Mutating a nanobody against an archaeal YbaK domain protein

The target was an archaeal YbaK/aminoacyl-tRNA synthetase-associated domain-containing protein: MGLEEVIESLGGEMINVGKPVKTVAQAVKATGVSPRQIIKSLVLISEKGPILAIVDGESKVSLEKIKQHFGEVRLATPEEVKEITGFEVGGVPPVGINIKTIVDPKVLENEFVIGGGGRIDKLCKLSPKKIVEYQKAEIIEIRE

The starting nanobody, numbered sequentially along its chain, was: EVQLVESGGGLVQAGGSLRLSCVASGISLENNLLAWYRQPPGNERDWVATIFGSKTSYADSVKGRFTVSRDNAKNTLYLQMNSLEPEDTATYYCWDQDNNIWGQGTLVTVSS

Here is the predicted structure of the unmutated complex.
């Protein structure tokens, strides 16, 4: 099942921006939503394997908090992101990647969120509850 | 009318325990994503715990001391708070994410 089909099956929507959208600011400009409704999907390498970490666009991820749960951890390189997920950095979606997924509770304070749409010129709109359910995500305080 | 009403707060000595209740009316809590938050005096509201289905999650500051649970028959969310510390002093709120409804809060004061 392709990413767009997954997004739609969760009641979400794929948004074709038509130009690169790699930053929170660019996503806000393209969609008009609050920065807290933008989510960042970060691929991390930990001692226990790769992790998909999801935080809101206003927050920075805390590697120290993640380390408390998963041991030593670092951001994946762009090559590792592509190898692990099949997506490029800047386009990583919050669903459709079969790795350990963790979500900061602030993400869930939104009715809907905007995340990567699988390519740098696409975004997706999803309920964060559906992200947690589909990815079988663990809710952990991971923001600074 | 749809409401969440918290109760069970009060004054307790450090090391003590309290159980908070959050009773829902006008909606069912079953299958909803439910959370407890707290707001310490003069500070922002902080996440405490979440229950969704059979899964529970906790802020690191309360893990091992607090337990969230739900009784579907009573339409009630609970927070069991053990080994209370003065830093746990806050107004505690229940939240139903599915309906985006907050309770009015119950004050917990932990004295040293």
């Amino acid at each position: 099942m392709g990413l767009e089909e997954v997004i739609e099956s969760l009641g979400g929507e794929m948004i074709n921006v038509g130009k690169p959208v790699k930053t929170v600011a660019q996503a806000v400009k393209a969609t008009g939503v609050s920065p807290r409704q933008i989510i960042k999907s970060l691929v991390l390498i930990s001692e226990k394997g790769p992790i998909l970490a999801i935080v809101d666009g206003e927050s920075k991820v805390s590697l120290e908090k993640i380390k408390q749960h998963f041991g030593e951890v670092r951001l994946a390189t762009p090559e590792e992101v592509k190898e692990i997920t099949g997506f490029e950095v800047g386009g990583v979606p919050p669903v459709g990647i079969n790795i350990k997924t963790i979500v900061d509770p602030k993400v869930l304070e939104n009715e809907f969120v905007i995340g990567g749409g699988g390519r740098i010129d696409k975004l997706c709109k999803l309920s964060p509850k559906k992200i947690v359910e589909y990815q079988k995500a663990e809710i952990i305080e991971i923001r600074e | 009318e749809v409401q969440l009403v918290e109760s069970g707060g009060g004054l307790v000595q450090a090391g003590g325990s309290l159980r908070l209740s959050c009773v829902a009316s006008g909606i069912s809590l079953e299958n909803n994503l439910l959370a407890w938050y707290r707001q310490p005096p003069g500070n922002e509201r902080d996440w405490v715990a979440t229950i969704f289905g059979s899964k529970t999650s906790y802020a690191d500051s309360v893990k091992g001391r607090f337990t969230v649970s739900r009784d579907n028959a009573k339409n009630t969310l609970y927070l069991q708070m053990n080994s209370l510390e003065p830093e746990d002093t806050a107004t505690y709120y229940c939240w139903d994410q599915d309906n985006n409804i907050w309770g009015q809060g119950t004050l917990v004061t932990v004295s040293s």

All structures and effects described here came from computed predictions, and none was measured.

1. The first mutant combined S57T in CDR2 with Q97K in CDR3. In the starting template, Ser57 rested against target Ile139 and Gln97 hydrogen-bonded to the backbone of target Leu108. Predicted affinity decreased sharply. Thr57 and Lys97 both gained backbone hydrogen bonds, but Lys97 also lay against target Lys129, where like charges may have repelled.

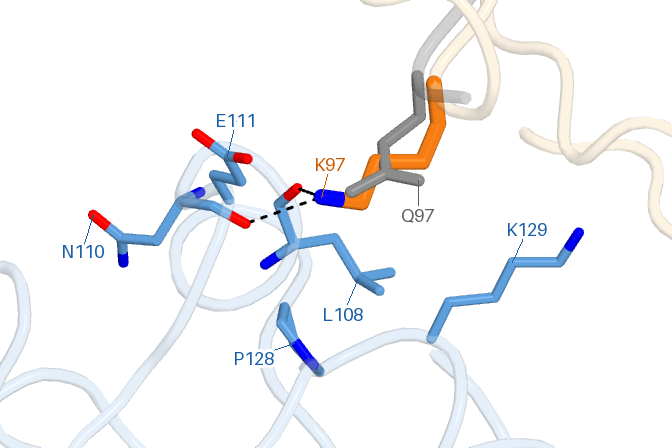
Q97K near target Leu108, Asn110 and Lys129, with the old side chain in gray, the new one in orange and target residues in blue. The close-ups each come from a single predicted structure, whose polar contacts are dashed; only those that persist from model to model count as bonds in the text.

2. L33N and D98E changed the CDR1 leucine that touched target Leu108 and the CDR3 aspartate that formed a salt bridge with target Lys129. The mutant ranked far lower, with no reliable binding pose. Losing a hydrophobic contact or lengthening the acidic side chain could each have been responsible.

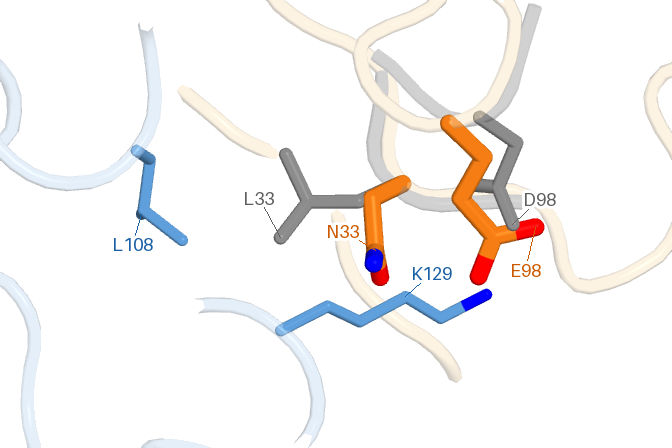
L33N and D98E overlaid on the template's pose, beside target Leu108 and Lys129.

3. N31E and L33F altered CDR1, where Asn31 grazed target Lys129 and Leu33 met target Leu108. The predicted effect was negative. Glu31 found no lasting partner, while Phe33 lay against target Lys129, Val132 and Ile139 instead of Leu108. Binder Phe52 lost target Val132 and binder Ser57 lost target Ile139, suggesting that the new ring crowded its neighbors.

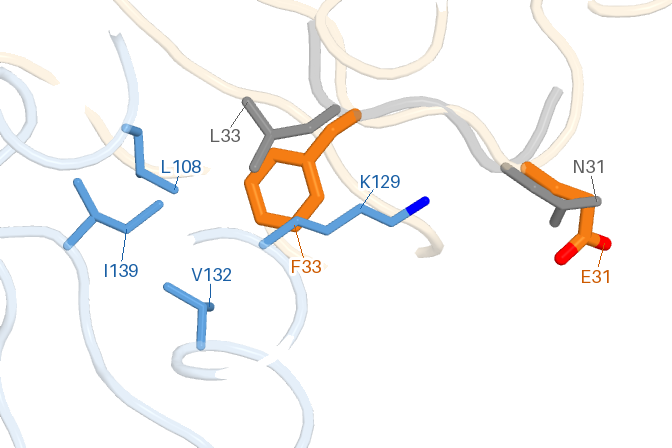
N31E and L33F with target Leu108, Lys129, Val132 and Ile139.

4. N31S and L33D replaced the same residues, beside target Lys129 and Leu108 respectively. The calculation strongly disfavored the pair and could not place the nanobody with confidence. A carboxylate facing a leucine was a plausible cause, although its effect was not separated from that of Ser31.

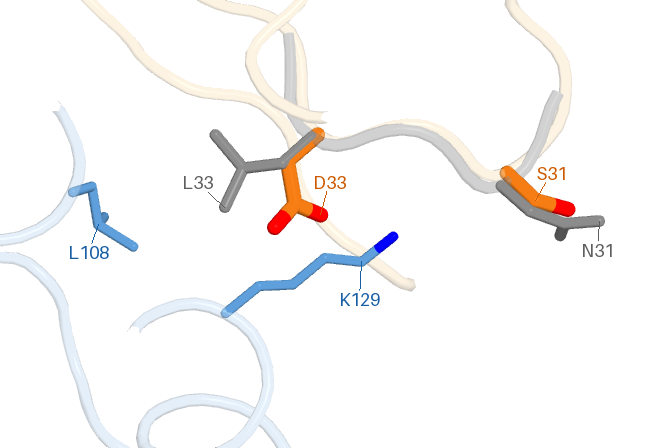
N31S and L33D superimposed on the template's pose, near target Leu108 and Lys129.

5. N31Y and N32L put larger side chains in place of two CDR1 asparagines that only brushed target Lys129. This mutant was expected to be a much weaker binder. Neither new residue made a substantial contact. Binder Gln97 settled against target Leu108, but binder Leu33 and Ser57 lost their packing, so the mutations may have disturbed how the loops sat.

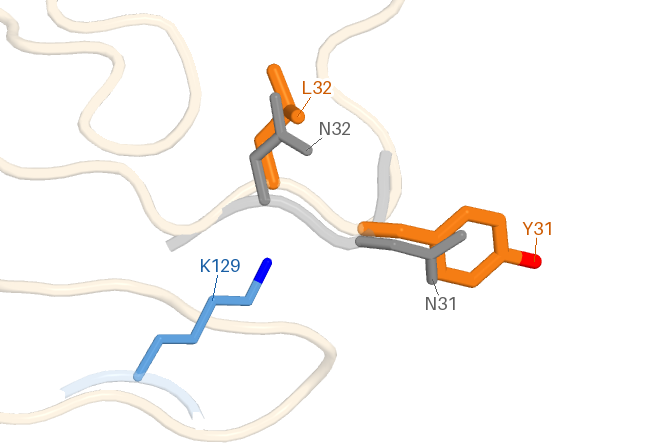
N31Y and N32L near target Lys129.

6. S57G removed the side chain touching target Ile139, and Q97Y replaced the glutamine bonded to the target's Leu108 backbone. The predicted effect was strongly negative. Tyr97 covered target Leu108, Pro128 and Lys129 and hydrogen-bonded to Ser127 and the Glu111 backbone. However, Gly57 hardly reached target Ile139, and binder Trp95 left target Glu109. Extra contacts at one site evidently did not ensure a better prediction.

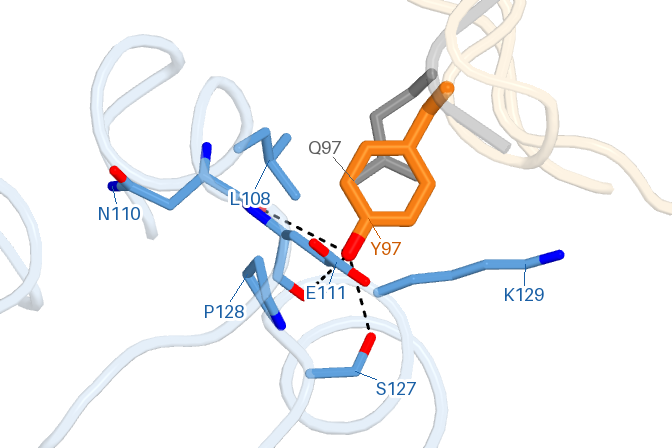
Q97Y among target Leu108, Glu111, Ser127, Pro128 and Lys129.

7. T50A and F52S shortened two CDR2 residues: Thr50 touched target Ile139, and Phe52 lay across target Lys129, Val132 and Glu133. Predicted affinity fell steeply, and no dependable pose emerged. Together the smaller side chains probably left too little surface to cover this patch.

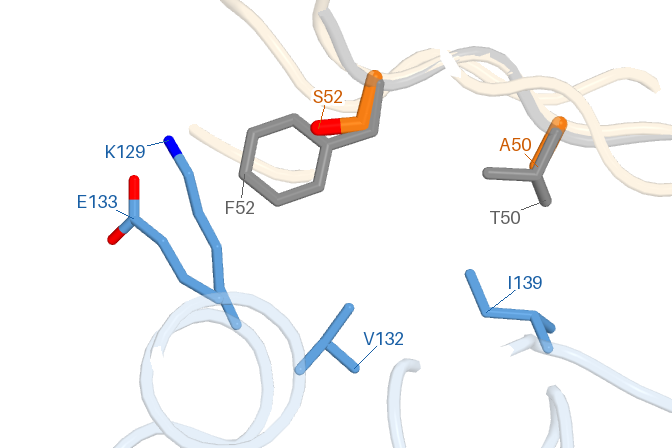
T50A and F52S laid onto the template's pose, with target Lys129, Val132, Glu133 and Ile139.

8. F52L alone exchanged the ring lying on target Lys129, Val132 and Glu133 for a branched aliphatic side chain. The mutant ranked higher and became the template. Leu52 packed only against target Glu133, so the contacts did not explain the gain. Leucine may simply have fitted more easily against the helix while remaining hydrophobic.

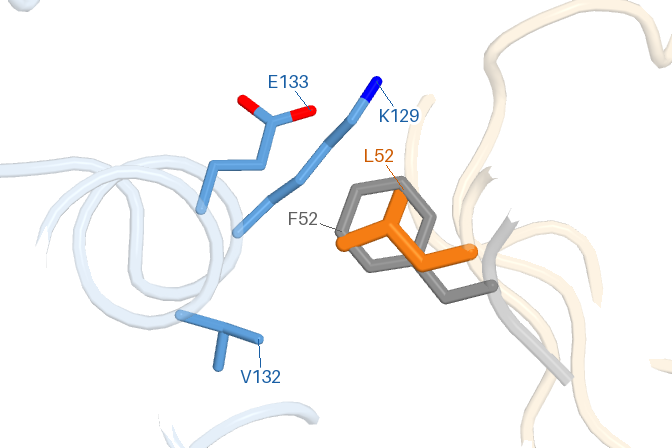
F52L beside target Lys129, Val132 and Glu133.

9. N32H changed a CDR1 residue that skimmed target Lys129, and K55R changed a CDR2 lysine with no consistent partner. Predicted affinity increased, and both mutations were carried forward. His32 remained peripheral, whereas Arg55 lay against target Lys136 and hydrogen-bonded to the backbone of Lys136 and Ala137. Binder Asp60 also no longer sat near the like-charged target Glu141. Arginine's guanidinium group suits backbone carbonyls and was the likelier contributor, though it was not tested alone.

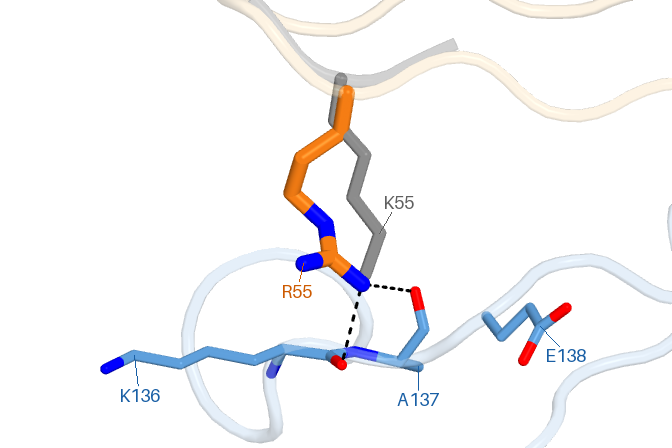
K55R next to target Lys136, Ala137 and Glu138.

10. H32D was paired with Q97Y. His32 lightly touched target Lys129, and Gln97 now hydrogen-bonded to the backbone of target Leu108 and Asn110. The calculation disfavored this mutant. Asp32 stayed marginal, and Tyr97 again covered target Leu108, Pro128 and Lys129 and formed hydrogen bonds nearby. Binder Trp95 lost target Leu108 and Glu109, while binder Asp60 returned toward target Glu141. The contacts did not single out a cause.

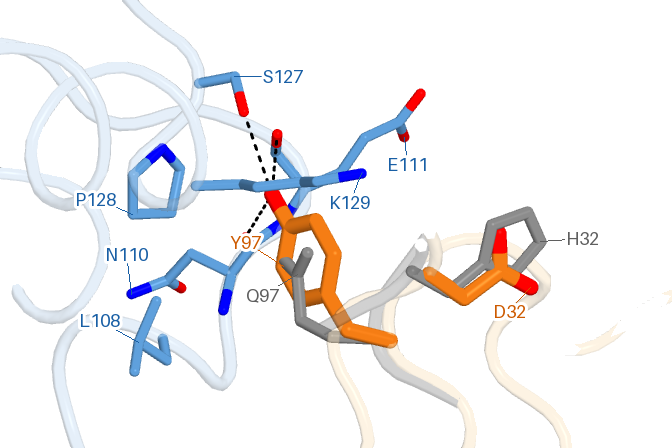
H32D and Q97Y, with target Leu108, Asn110, Glu111, Ser127, Pro128 and Lys129.

11. L33R and S57G replaced the leucine now resting on target Leu108 and Lys129 and the serine on target Ile139. The mutant ranked far below the template, and its placement was uncertain. Arginine would have brought a positive charge to a hydrophobic contact beside a lysine, while glycine offered no side chain for packing.

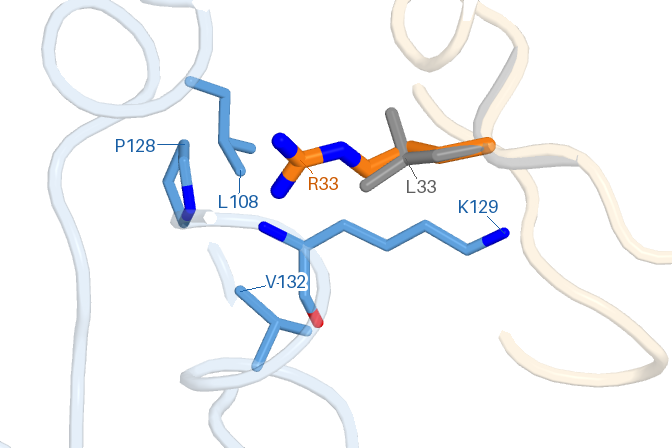
L33R overlaid on the template's pose, near target Leu108, Pro128, Lys129 and Val132.

12. D98S, made alone, replaced the aspartate that packed and paired with target Lys129. Predicted affinity dropped greatly, and the model found no convincing pose. Serine is neutral and cannot form a salt bridge, which suggested that this charge pair helped anchor the nanobody.

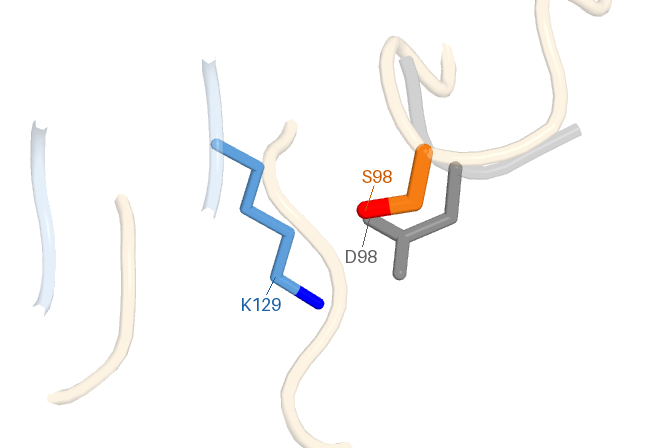
D98S superimposed on the template's pose, beside target Lys129.

13. S57M and Q97F introduced hydrophobic residues where Ser57 touched target Ile139 and Gln97 bonded to the backbone of target Leu108 and Asn110. The predicted effect was positive, and this mutant became the template. Met57 spanned target Glu138 and Ile139, and Phe97 covered target Leu108, Pro128 and Lys129. Added nonpolar packing probably outweighed the lost hydrogen bonds. Binder Trp95 lost its contacts here too, so that loss alone was unlikely to explain the Tyr97 results.

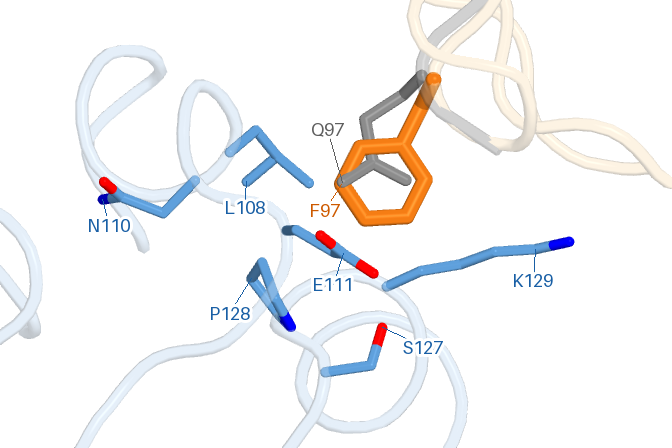
Q97F with target Leu108, Asn110, Pro128 and Lys129.

14. H32Y and L33S changed the histidine at the fringe of target Lys129 and the leucine against target Leu108 and Lys129. A much weaker binder was expected, and no pose could be assigned confidently. As in the other polar replacements of Leu33, lost hydrophobic packing was a likely reason, though the accompanying mutation may have contributed.

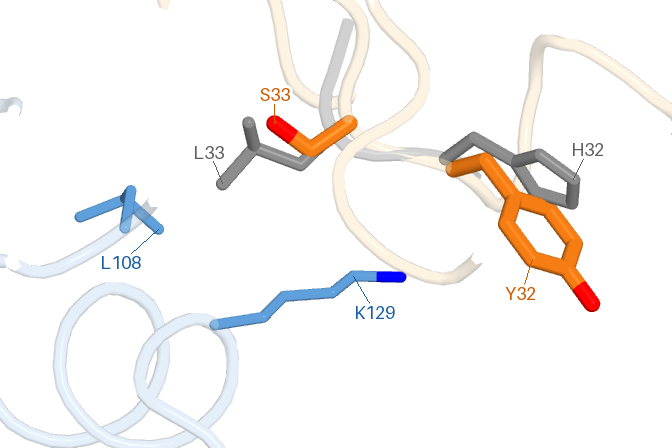
H32Y and L33S laid onto the template's pose, near target Leu108 and Lys129.

15. L52F and M57S restored two starting residues, at a point when Leu52 touched target Val132 and Glu133 and Met57 touched target Glu138 and Ile139. The calculation strongly disfavored the reversal. Phe52 met target Lys129 and Glu133 but missed Val132, and Ser57 kept only Ile139. This agreed with the earlier preference for Leu52 and suggested, without isolating it, a contribution from Met57.

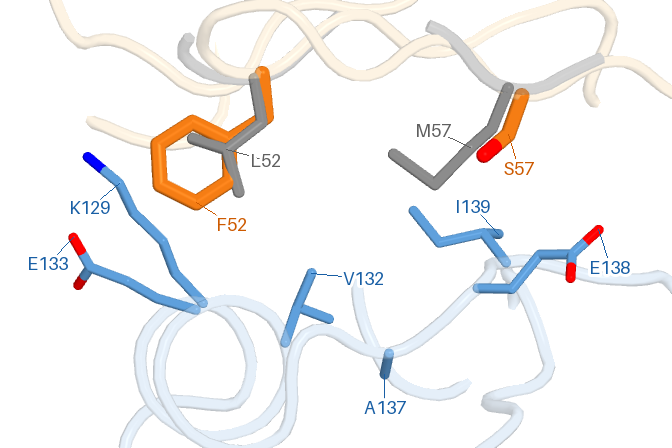
L52F and M57S with target Lys129, Val132, Glu133, Glu138 and Ile139.

The best design was mutant 13, carrying N32H, F52L, K55R, S57M and Q97F. It ranked far above the starting nanobody and had a confidently predicted interface: EVQLVESGGGLVQAGGSLRLSCVASGISLENHLLAWYRQPPGNERDWVATILGSRTMYADSVKGRFTVSRDNAKNTLYLQMNSLEPEDTATYYCWDFDNNIWGQGTLVTVSS

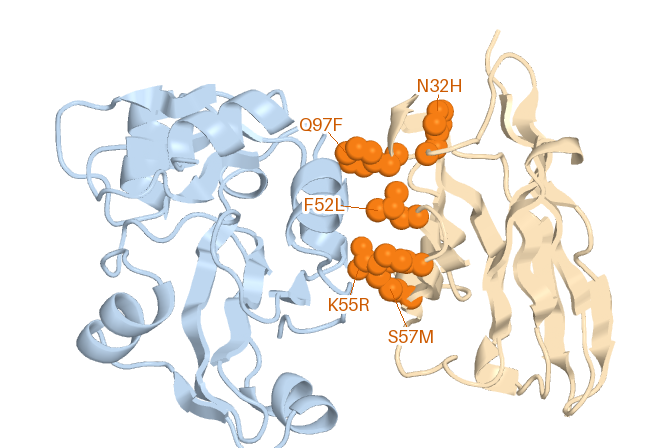
The final complex, with the target in pale blue, the nanobody in pale orange and the mutated side chains as orange spheres.

Overall, the predictions favored hydrophobic cover of this target, supported by well-placed polar contacts. Binder Leu33 and Phe97 covered target Leu108 and Lys129, while binder Asp98 supplied the negative charge for that lysine. In CDR2, Leu52 was preferred to phenylalanine beside target Val132 and Glu133, Thr50 and Met57 packed on target Ile139, and Arg55 reached the target backbone at Val132, Lys136 and Ala137. The nanobody's framework contacts were never varied: Tyr37 bonded to target Glu109, Trp47 lay on target Pro105, Ile139 and Glu141, and Asp60 bonded to target His69.

The calculation disfavored mutants with polar, charged or aromatic residues at binder position 33, serine or glutamate at 98, glycine at 57, lysine or tyrosine at 97, or small residues at both 50 and 52. Only F52L and D98S were tested alone, so the preferences for Leu52 and Asp98 were the most directly supported.